The target was anthranilate synthase, with this sequence: MILLIDNYDSFSYNLYQMIGELNLDINVIRNDELTLSEIKRLSPKFIVISPGPGRPNDAGLSVDIIKNFYKKIPILGICLGHQSIYEAFGGEIIYSKRLVHGKSSNIEIDNENILFNNLENEISVGRYHSLSVNKENIPEDISIIAKSKDDNEIMAICHRKYPVYGLQFHPESILTPNGDNIVKNFFRGFKS

The starting minibinder was: DSEEYAEFRRAILGAYKALIELFIEYRRALKRGFISEEEFAAFKKENRKAFRALQKIELEFMNR

The predicted pose of the binder on its target:
């Protein structure tokens, strides 16, 4: 069962559709709907944290979910979810150098990382954000696995030890042609 | 303007919700044997097209 944490964002519907096509069992909850104990009892095999408005502090339990489950459950965070992962491990969220709403960027990816298996080292992605992770003082536990070519922003992260992945870009967007493959790699990479 | 944006957002969210509800009902019909796997695959293809069309409309509105 996949637990999708909806941060009150329209892209949660697009994530649901994208994951639903993989014939996986999805349960959607809002970021303030269940307690950590209730989530633990659900025993999800995967957690996906959606995009959303505002900062990680505005995203209900999203940061707490990451902190409490990252050692036991694979986590994928999109946009706000990516920022919540970064913050959970001690990173700072700042305003982006450039406001990006519904535009493509070319990004360089670490295609040796399992998240980016069978992709070229440069791909086009859709971006919808005014906040970014601060690349000054990257947390020890976090590796950078993608950066944008145009404005040198961090576009993807992973935990060095546990299967926790963040994407600043939107794999569920029509502006991200390879988005299906990235999401499939996440689910296959942990339970091959 | 803000009224136009609010009306647009309500319509888009309503459309996405309707598409998800339809997907859930088609999957239930498949599990009950009311439709074939071929029929469900054809539906998934059309459902994806509808989601992508709605995303295109959203992008056009964002880039106004």
């Amino acid at each position: 069962m996949i637990l999708l944490i909806d941060n009150y964002d329209s892209f949660s519907y697009n994530l649901y559709q994208m994951i639903g096509e993989l014939n996986l069992d999805i349960n959607v909850i809002r970021n303030d709907e269940l307690t950590l104990s209730e989530i633990k009892r659900l025993s999800p095999k995967f957690i996906v944290i959606s995009p959303g408005p505002g900062r990680p502090n505005d995203a209900g339990l999203s940061v707490d979910i990451i902190k409490n489950f990252y050692k036991k459950i694979p986590i994928l965070g999109i946009c706000l979810g990516h920022q919540s992962i970064y913050e959970a491990f001690g990173g700072e969220i700042i305003y982006s150098k450039r406001l990006v709403h519904g535009k493509s960027s070319n990004i360089e990816i670490d295609n040796e990382n399992i998240l980016f298996n069978n992709l070229e080292n440069e791909i086009s992605v859709g971006r919808y954000h005014s906040l970014s992770v601060n690349k000054e003082n990257i947390p020890e536990d976090i590796s950078i696995i993608a950066k944008s070519k145009d404005d040198n922003e961090i576009m993807a992260i992973c935990h060095r030890k546990y299967p926790v992945y963040g994407l600043q870009f939107h794999p569920e967007s029509i502006l991200t042609p390879n988005g299906d493959n990235i999401v499939k790699n996440f689910f296959r990479g942990f339970k091959s | 303007d803000s009224e136009e944006y609010a009306e647009f957002r309500r319509a888009i969210l309503g459309a996405y919700k309707a598409l998800i509800e339809l997907f859930i009902e088609y999957r239930r019909a498949l599990k009950r044997g009311f439709i074939s796997e071929e029929e469900f695959a054809a539906f998934k293809k059309e459902n994806r097209k509808a989601f992508r069309a709605l995303q295109k409309i959203e992008l056009e509105f964002m880039n106004r």

All structures and binding outcomes described here were predicted by computer, and none was measured in an experiment.

Scoring R48L, Q55L and L59S together suggested far poorer binding than the starting design. In the binder's second helix, R48 had formed a salt bridge with target E21, Q55 had hydrogen-bonded to the backbone of target E172 and I174, and L59 had nestled against target G102, Y128, I174 and L175. The substitutions removed a charge, an amide and hydrophobic bulk at once, so none could be blamed alone. The variant could not be placed reliably, and the starting design was kept.

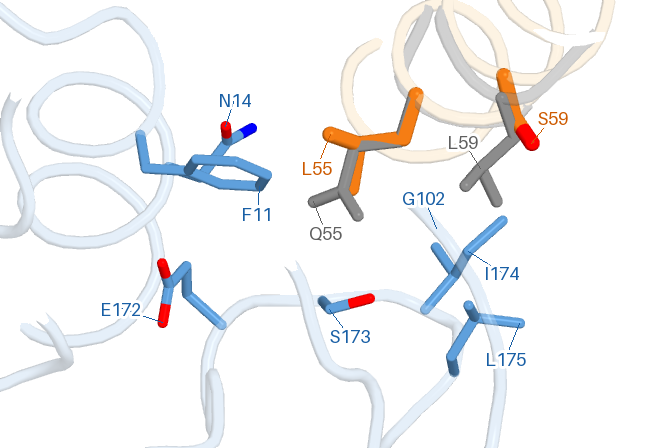
Q55L and L59S are laid onto the earlier pose near target G102, E172 and I174, with old side chains gray, new ones orange and target residues blue. The close-ups each come from a single predicted structure, whose polar contacts are dashed; the text goes by what most predictions agree on, which may be fewer bonds.

Y16G, applied to the starting binder, yielded a far looser predicted binder. This first-helix tyrosine had rested against target Y13 and N14, and without it no dependable pose emerged. Glycine has no side chain to cover that surface and also tends to destabilize helices, and either effect may have mattered. The substitution was dropped.

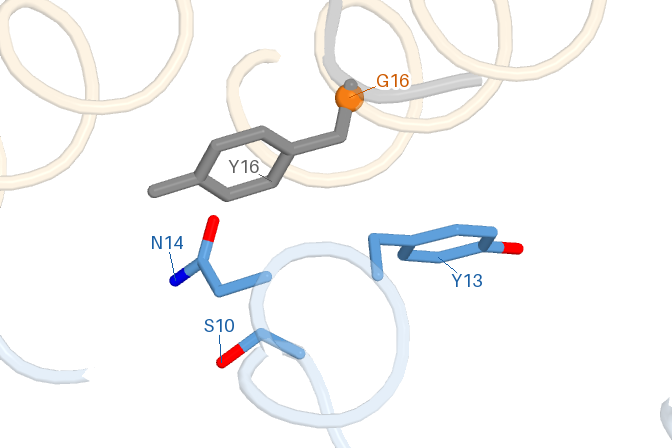
Binder Y16G is shown beside target S10, Y13 and N14.

In the model, Y16K, I20V and F51M appeared to leave the binder better at binding the target. K16 lay along target S10 and Y13 and added a hydrogen bond to target N14, while V20 and M51 kept their predecessors' partners. Elsewhere, binder K17, I24 and N47 gained contacts with target Y13, Y16 and Q17, respectively. Slimmer side chains may have let the helices settle more snugly, although no substitution was tested alone. All three were carried forward.

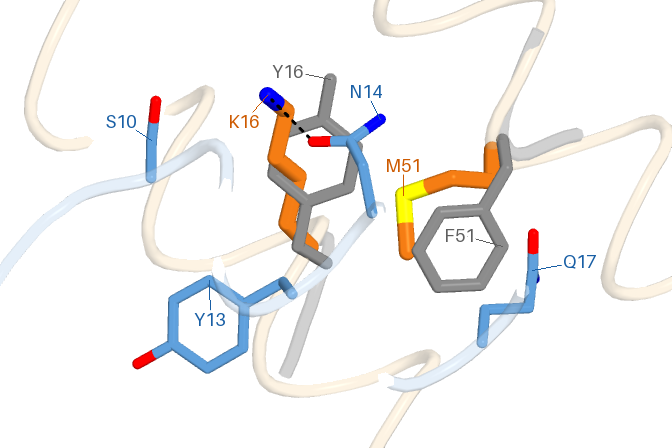
F51M and Y16K are shown with target S10, Y13, N14 and Q17.

F23M, I24K and K31R, all in the first helix, made predicted binding weaker than in the best design so far. F23 had covered target G20, whereas M23 found no lasting partner. K24 still touched target Y16, and position 31 stayed out of contact. Binder R27 and N47 also lost hydrogen bonds to target L24 and Q17, and binder M51 left target Y13, suggesting a wider disturbance. The set was discarded.

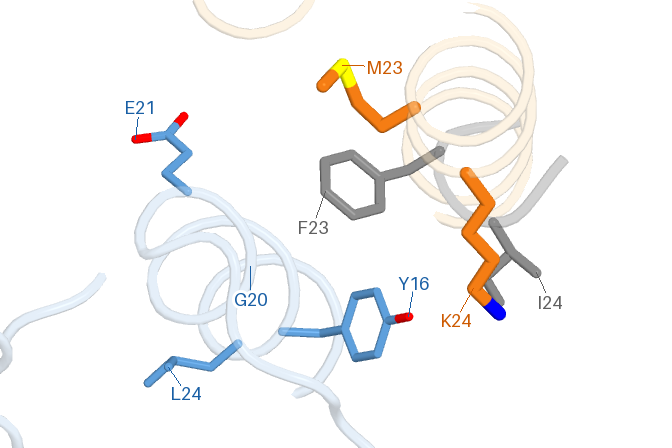
F23M and I24K are shown near target Y16, G20, E21 and L24.

What R27Y, L30F and R52I did, basically, was sharply reduce predicted binding, and they were not kept. Y27 still leaned on target L24 but lacked the arginine's hydrogen bond to its backbone. I52 retained contact with target I174, position 30 remained unengaged, and binder M51 lost target Y13. The missing hydrogen bond and the removal of two positive charges were both plausible causes.

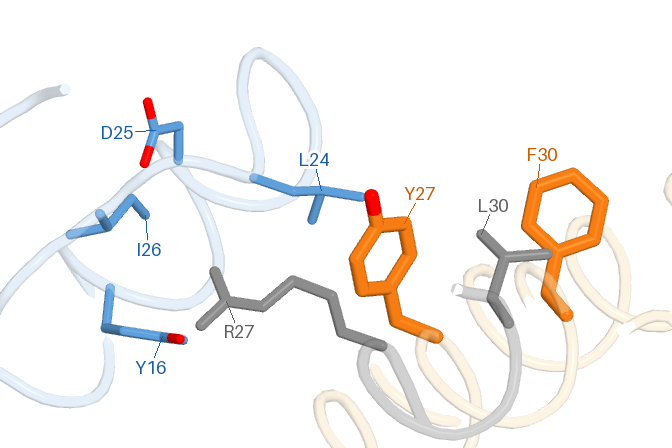
R27Y and L30F are shown with target Y16, L24, D25 and I26.

According to the structural model, F23V, R52E and N63E greatly decreased binding. The small V23 only grazed target Q17 and G20. E52 still met target I174, while E63 lost the asparagine's faint contact with target H101, G102 and K103. New hydrogen bonds from binder K16 and R27 to the target backbone did not compensate. Losing the ring, adding negative charge, or both may have been responsible, and the design was set aside.

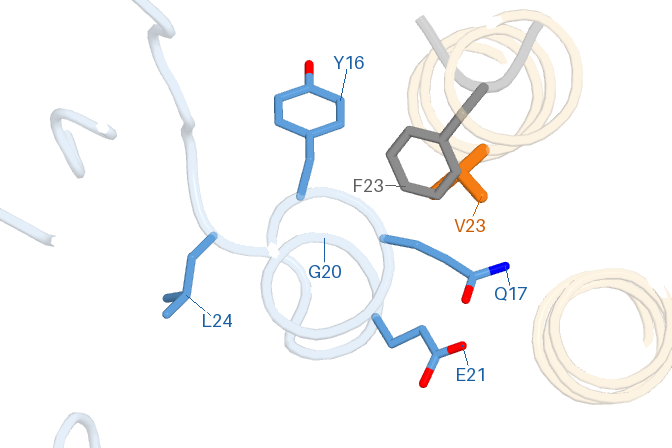
F23V is shown facing target Q17, G20 and their neighbours.

Scoring F23M alone suggested poorer binding, so F23 stayed. The methionine lay against target Q17 instead of G20, and binder R27 moved its hydrogen bond from the backbone of target L24 to that of G20. A glycine leaves a shallow hollow on a helix, which a broad, flat ring probably covered better than methionine or valine could. This substitution could also account for some of the earlier loss with I24K and K31R.

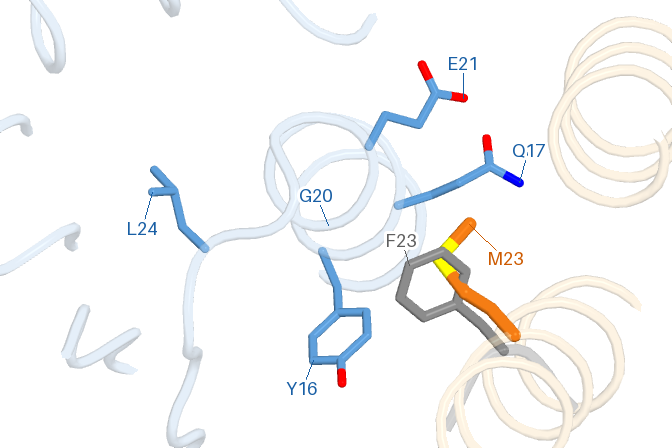
F23M is shown with target Y16, Q17, G20, E21 and L24.

R27M, L30N and N47H, applied to the best design so far, yielded a looser predicted binder and were discarded. M27 merely brushed target Y16 and L24, without the arginine's hydrogen bond. On the second helix, H47 touched target Q17 but lost the hydrogen bonding that N47 had provided. Position 30 again had no stable partner. Simple contact seemed a poor replacement for polar links, though the costs at 27 and 47 could not be separated.

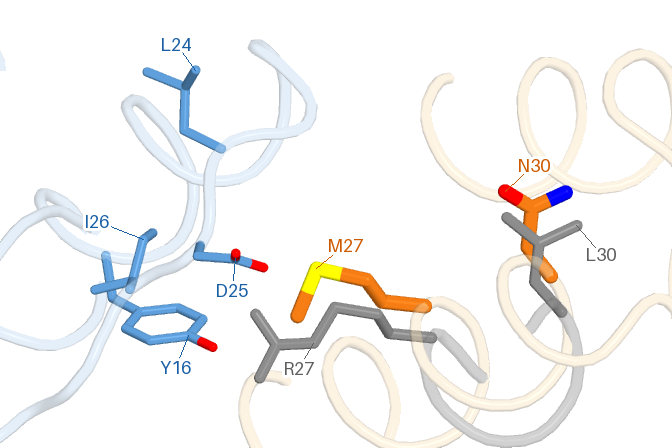
R27M and L30N are shown near target Y16, L24, D25 and I26.

In the model, L13V, E58K and L59G appeared to leave the binder much worse at binding the target. The binder adopted a different pose, in which V13 kept target Y13 but lost S10, and K58 lacked the glutamate's slight contact with target S10. G59 retained none of the leucine's packing around target Y128 and I174. Together with the earlier L59S design, this hinted that position 59 needed hydrophobic bulk, although neither substitution was isolated. The set was dropped.

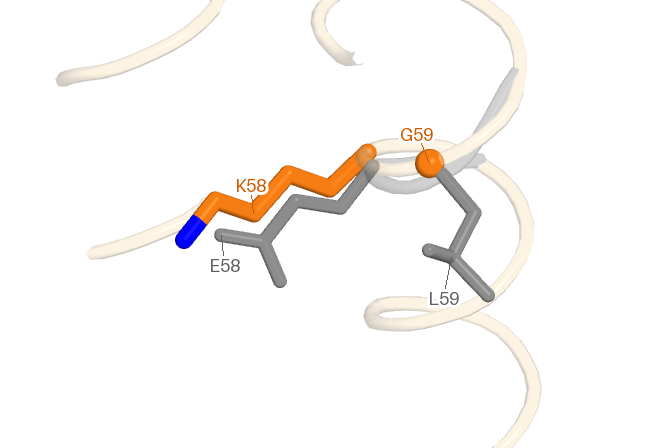
L59G and E58K are shown with the old binder laid onto the new pose, where no target residue is near enough to draw.

Q55W made predicted binding far weaker. The tryptophan spread across target F11, N14, Y128, E172, S173 and I174 and even hydrogen-bonded to Y128. However, it gave up the glutamine's hydrogen bonds to target S173 and to the backbone of E172 and I174. Backbone groups buried at an interface generally need polar partners, which a compact amide probably supplied better than tryptophan or the earlier leucine. Touching more of the target was not enough, and Q55 was retained.

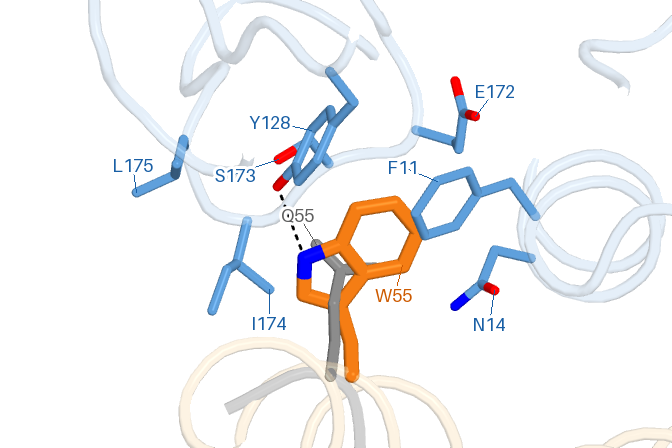
Q55W is shown among target F11, N14, Y128, E172, S173 and I174.

What L13T did, in essence, was boost predicted binding. This first-helix leucine had touched target S10 and Y13, whereas the threonine touched only S10 in this design. A smaller, polar side chain may have suited the neighbouring serine, but no new hydrogen bond appeared, and the contacts did not explain the gain. T13 became part of the best design so far.

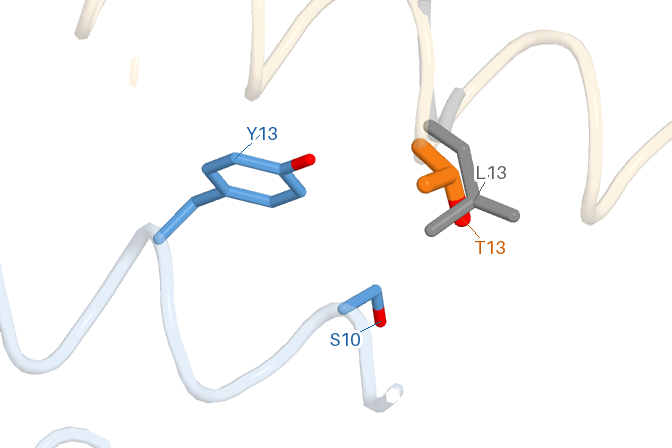
L13T is shown beside target S10 and Y13.

According to the structural model, R10E, A42E and R48K left binding essentially unaffected. Binder positions 10 and 42 had no persistent contact before or after. K48 preserved the salt bridges that R48 had made with target E21 and D180, suggesting that either positive side chain could serve in this setting. The substitutions were not adopted.

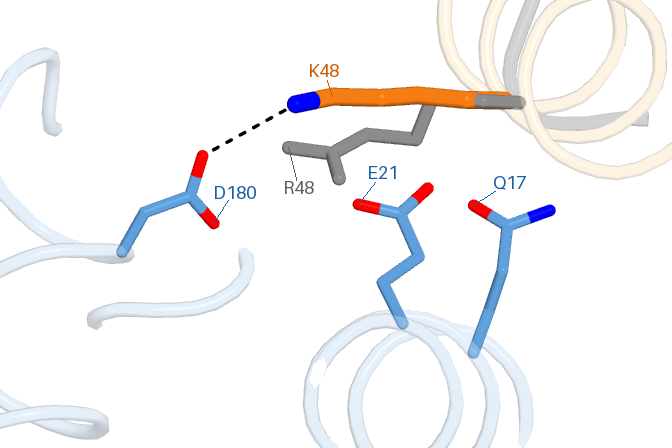
R48K is shown with target Q17, E21 and D180.

Scoring R48Q suggested far poorer binding. The neutral glutamine lost the salt bridges to target E21 and D180 and only skimmed target Q17 and E21. Set beside the tolerated lysine, this single substitution pointed to a long, positively charged side chain as the feature this acidic patch required. R48 remained.

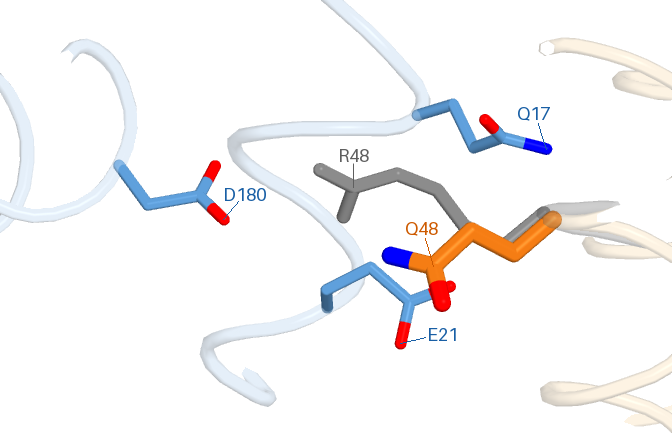
R48Q is shown with target Q17, E21 and D180.

R9N, K56R and N63H, applied to the best design so far, yielded a tighter predicted binder. Near the end of the second helix, H63 hydrogen-bonded to the backbone of target G102, replacing the asparagine's bond to target K103. R56 rested on target I174 as the lysine had, and position 9 stayed unengaged. The new backbone bond was a possible explanation, but the gain belonged to the three substitutions together, and all were carried forward.

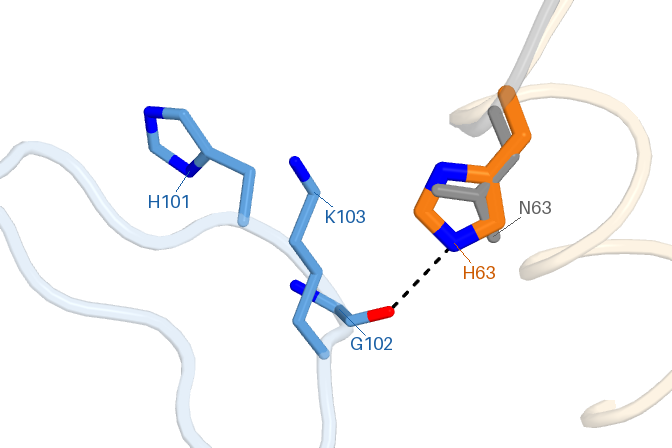
N63H is shown next to target H101, G102 and K103.

In the model, K44M, E46G and R48K appeared to leave the binder worse at binding the target. M44 still touched target E21, K48 kept the salt bridges, and position 46 had no steady partner, but binder F23 lost contact with target E21. Because R48K had been tolerated before, likelier causes were the loss of charge at 44 or a glycine loosening the second helix. The contacts did not settle the matter, and the set was dropped.

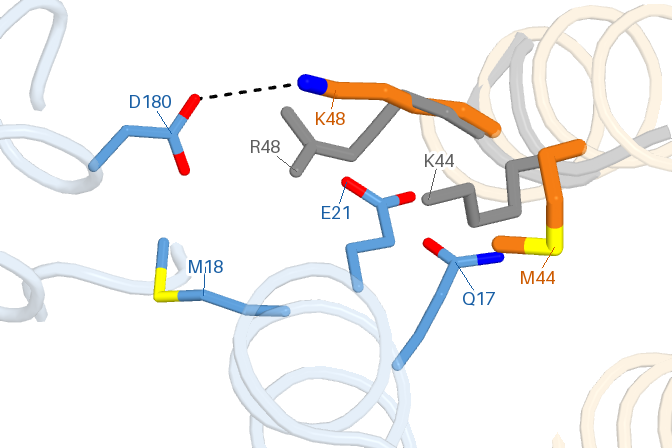
R48K and K44M are shown near target Q17, M18, E21 and D180.

I24K made no appreciable difference to predicted binding. The lysine lay against target Y16 as the isoleucine had, presumably using the hydrocarbon part of its side chain. This supported F23M as the main liability in the earlier design that contained both. I24 was left in place.

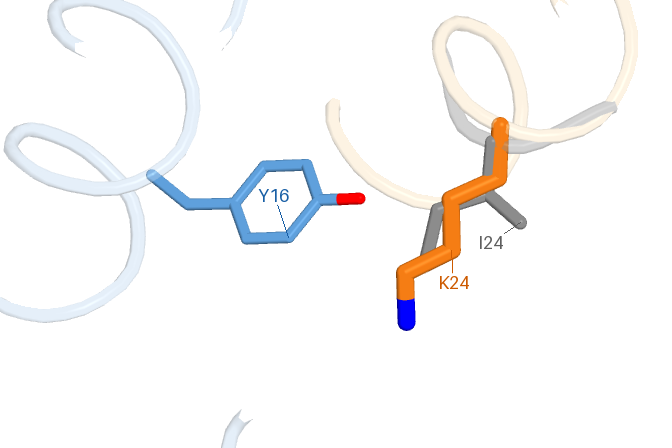
Binder I24K is shown beside target Y16.

The best design overall carried R9N, L13T, Y16K, I20V, F51M, K56R and N63H. It was predicted to bind far better than the starting design, with a confidently modelled interface. Its sequence was: DSEEYAEFNRAITGAKKALVELFIEYRRALKRGFISEEEFAAFKKENRKAMRALQRIELEFMHR

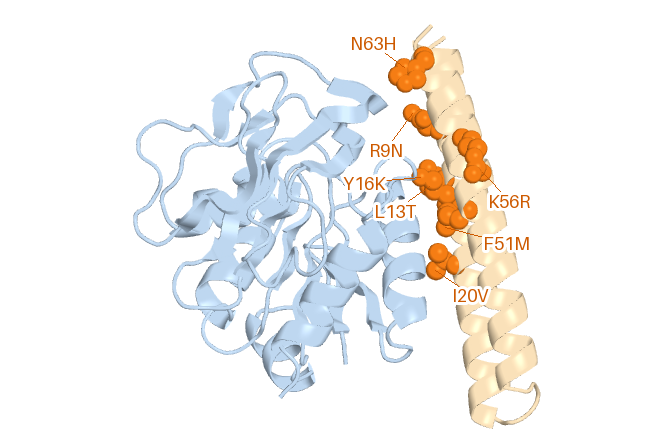
The final complex is shown with the target pale blue, the binder pale orange and the substituted side chains as orange spheres.

On the binder's first helix, the predictions favored threonine at 13 beside target S10, a flat aromatic ring at 23 over target G20, and arginine at 27 reaching the backbone of target L24. K16, V20 and the second helix's M51 were favored as a group around target Y13 and N14, while position 24 accepted isoleucine or lysine.

On the second helix, the clearest preferences were a positive side chain at 48 for target E21 and D180, and glutamine at 55 for the backbone of target E172 and I174. Combined substitutions gave less direct support for asparagine at 47 against target Q17, leucine at 59 against target Y128 and I174, and histidine at 63 beside target G102. The predictions argued against introducing glycine into the helices, shrinking the hydrophobic side chains at 23 and 59, neutralizing position 48, or trading hydrogen bonds to the target's backbone for extra bulk.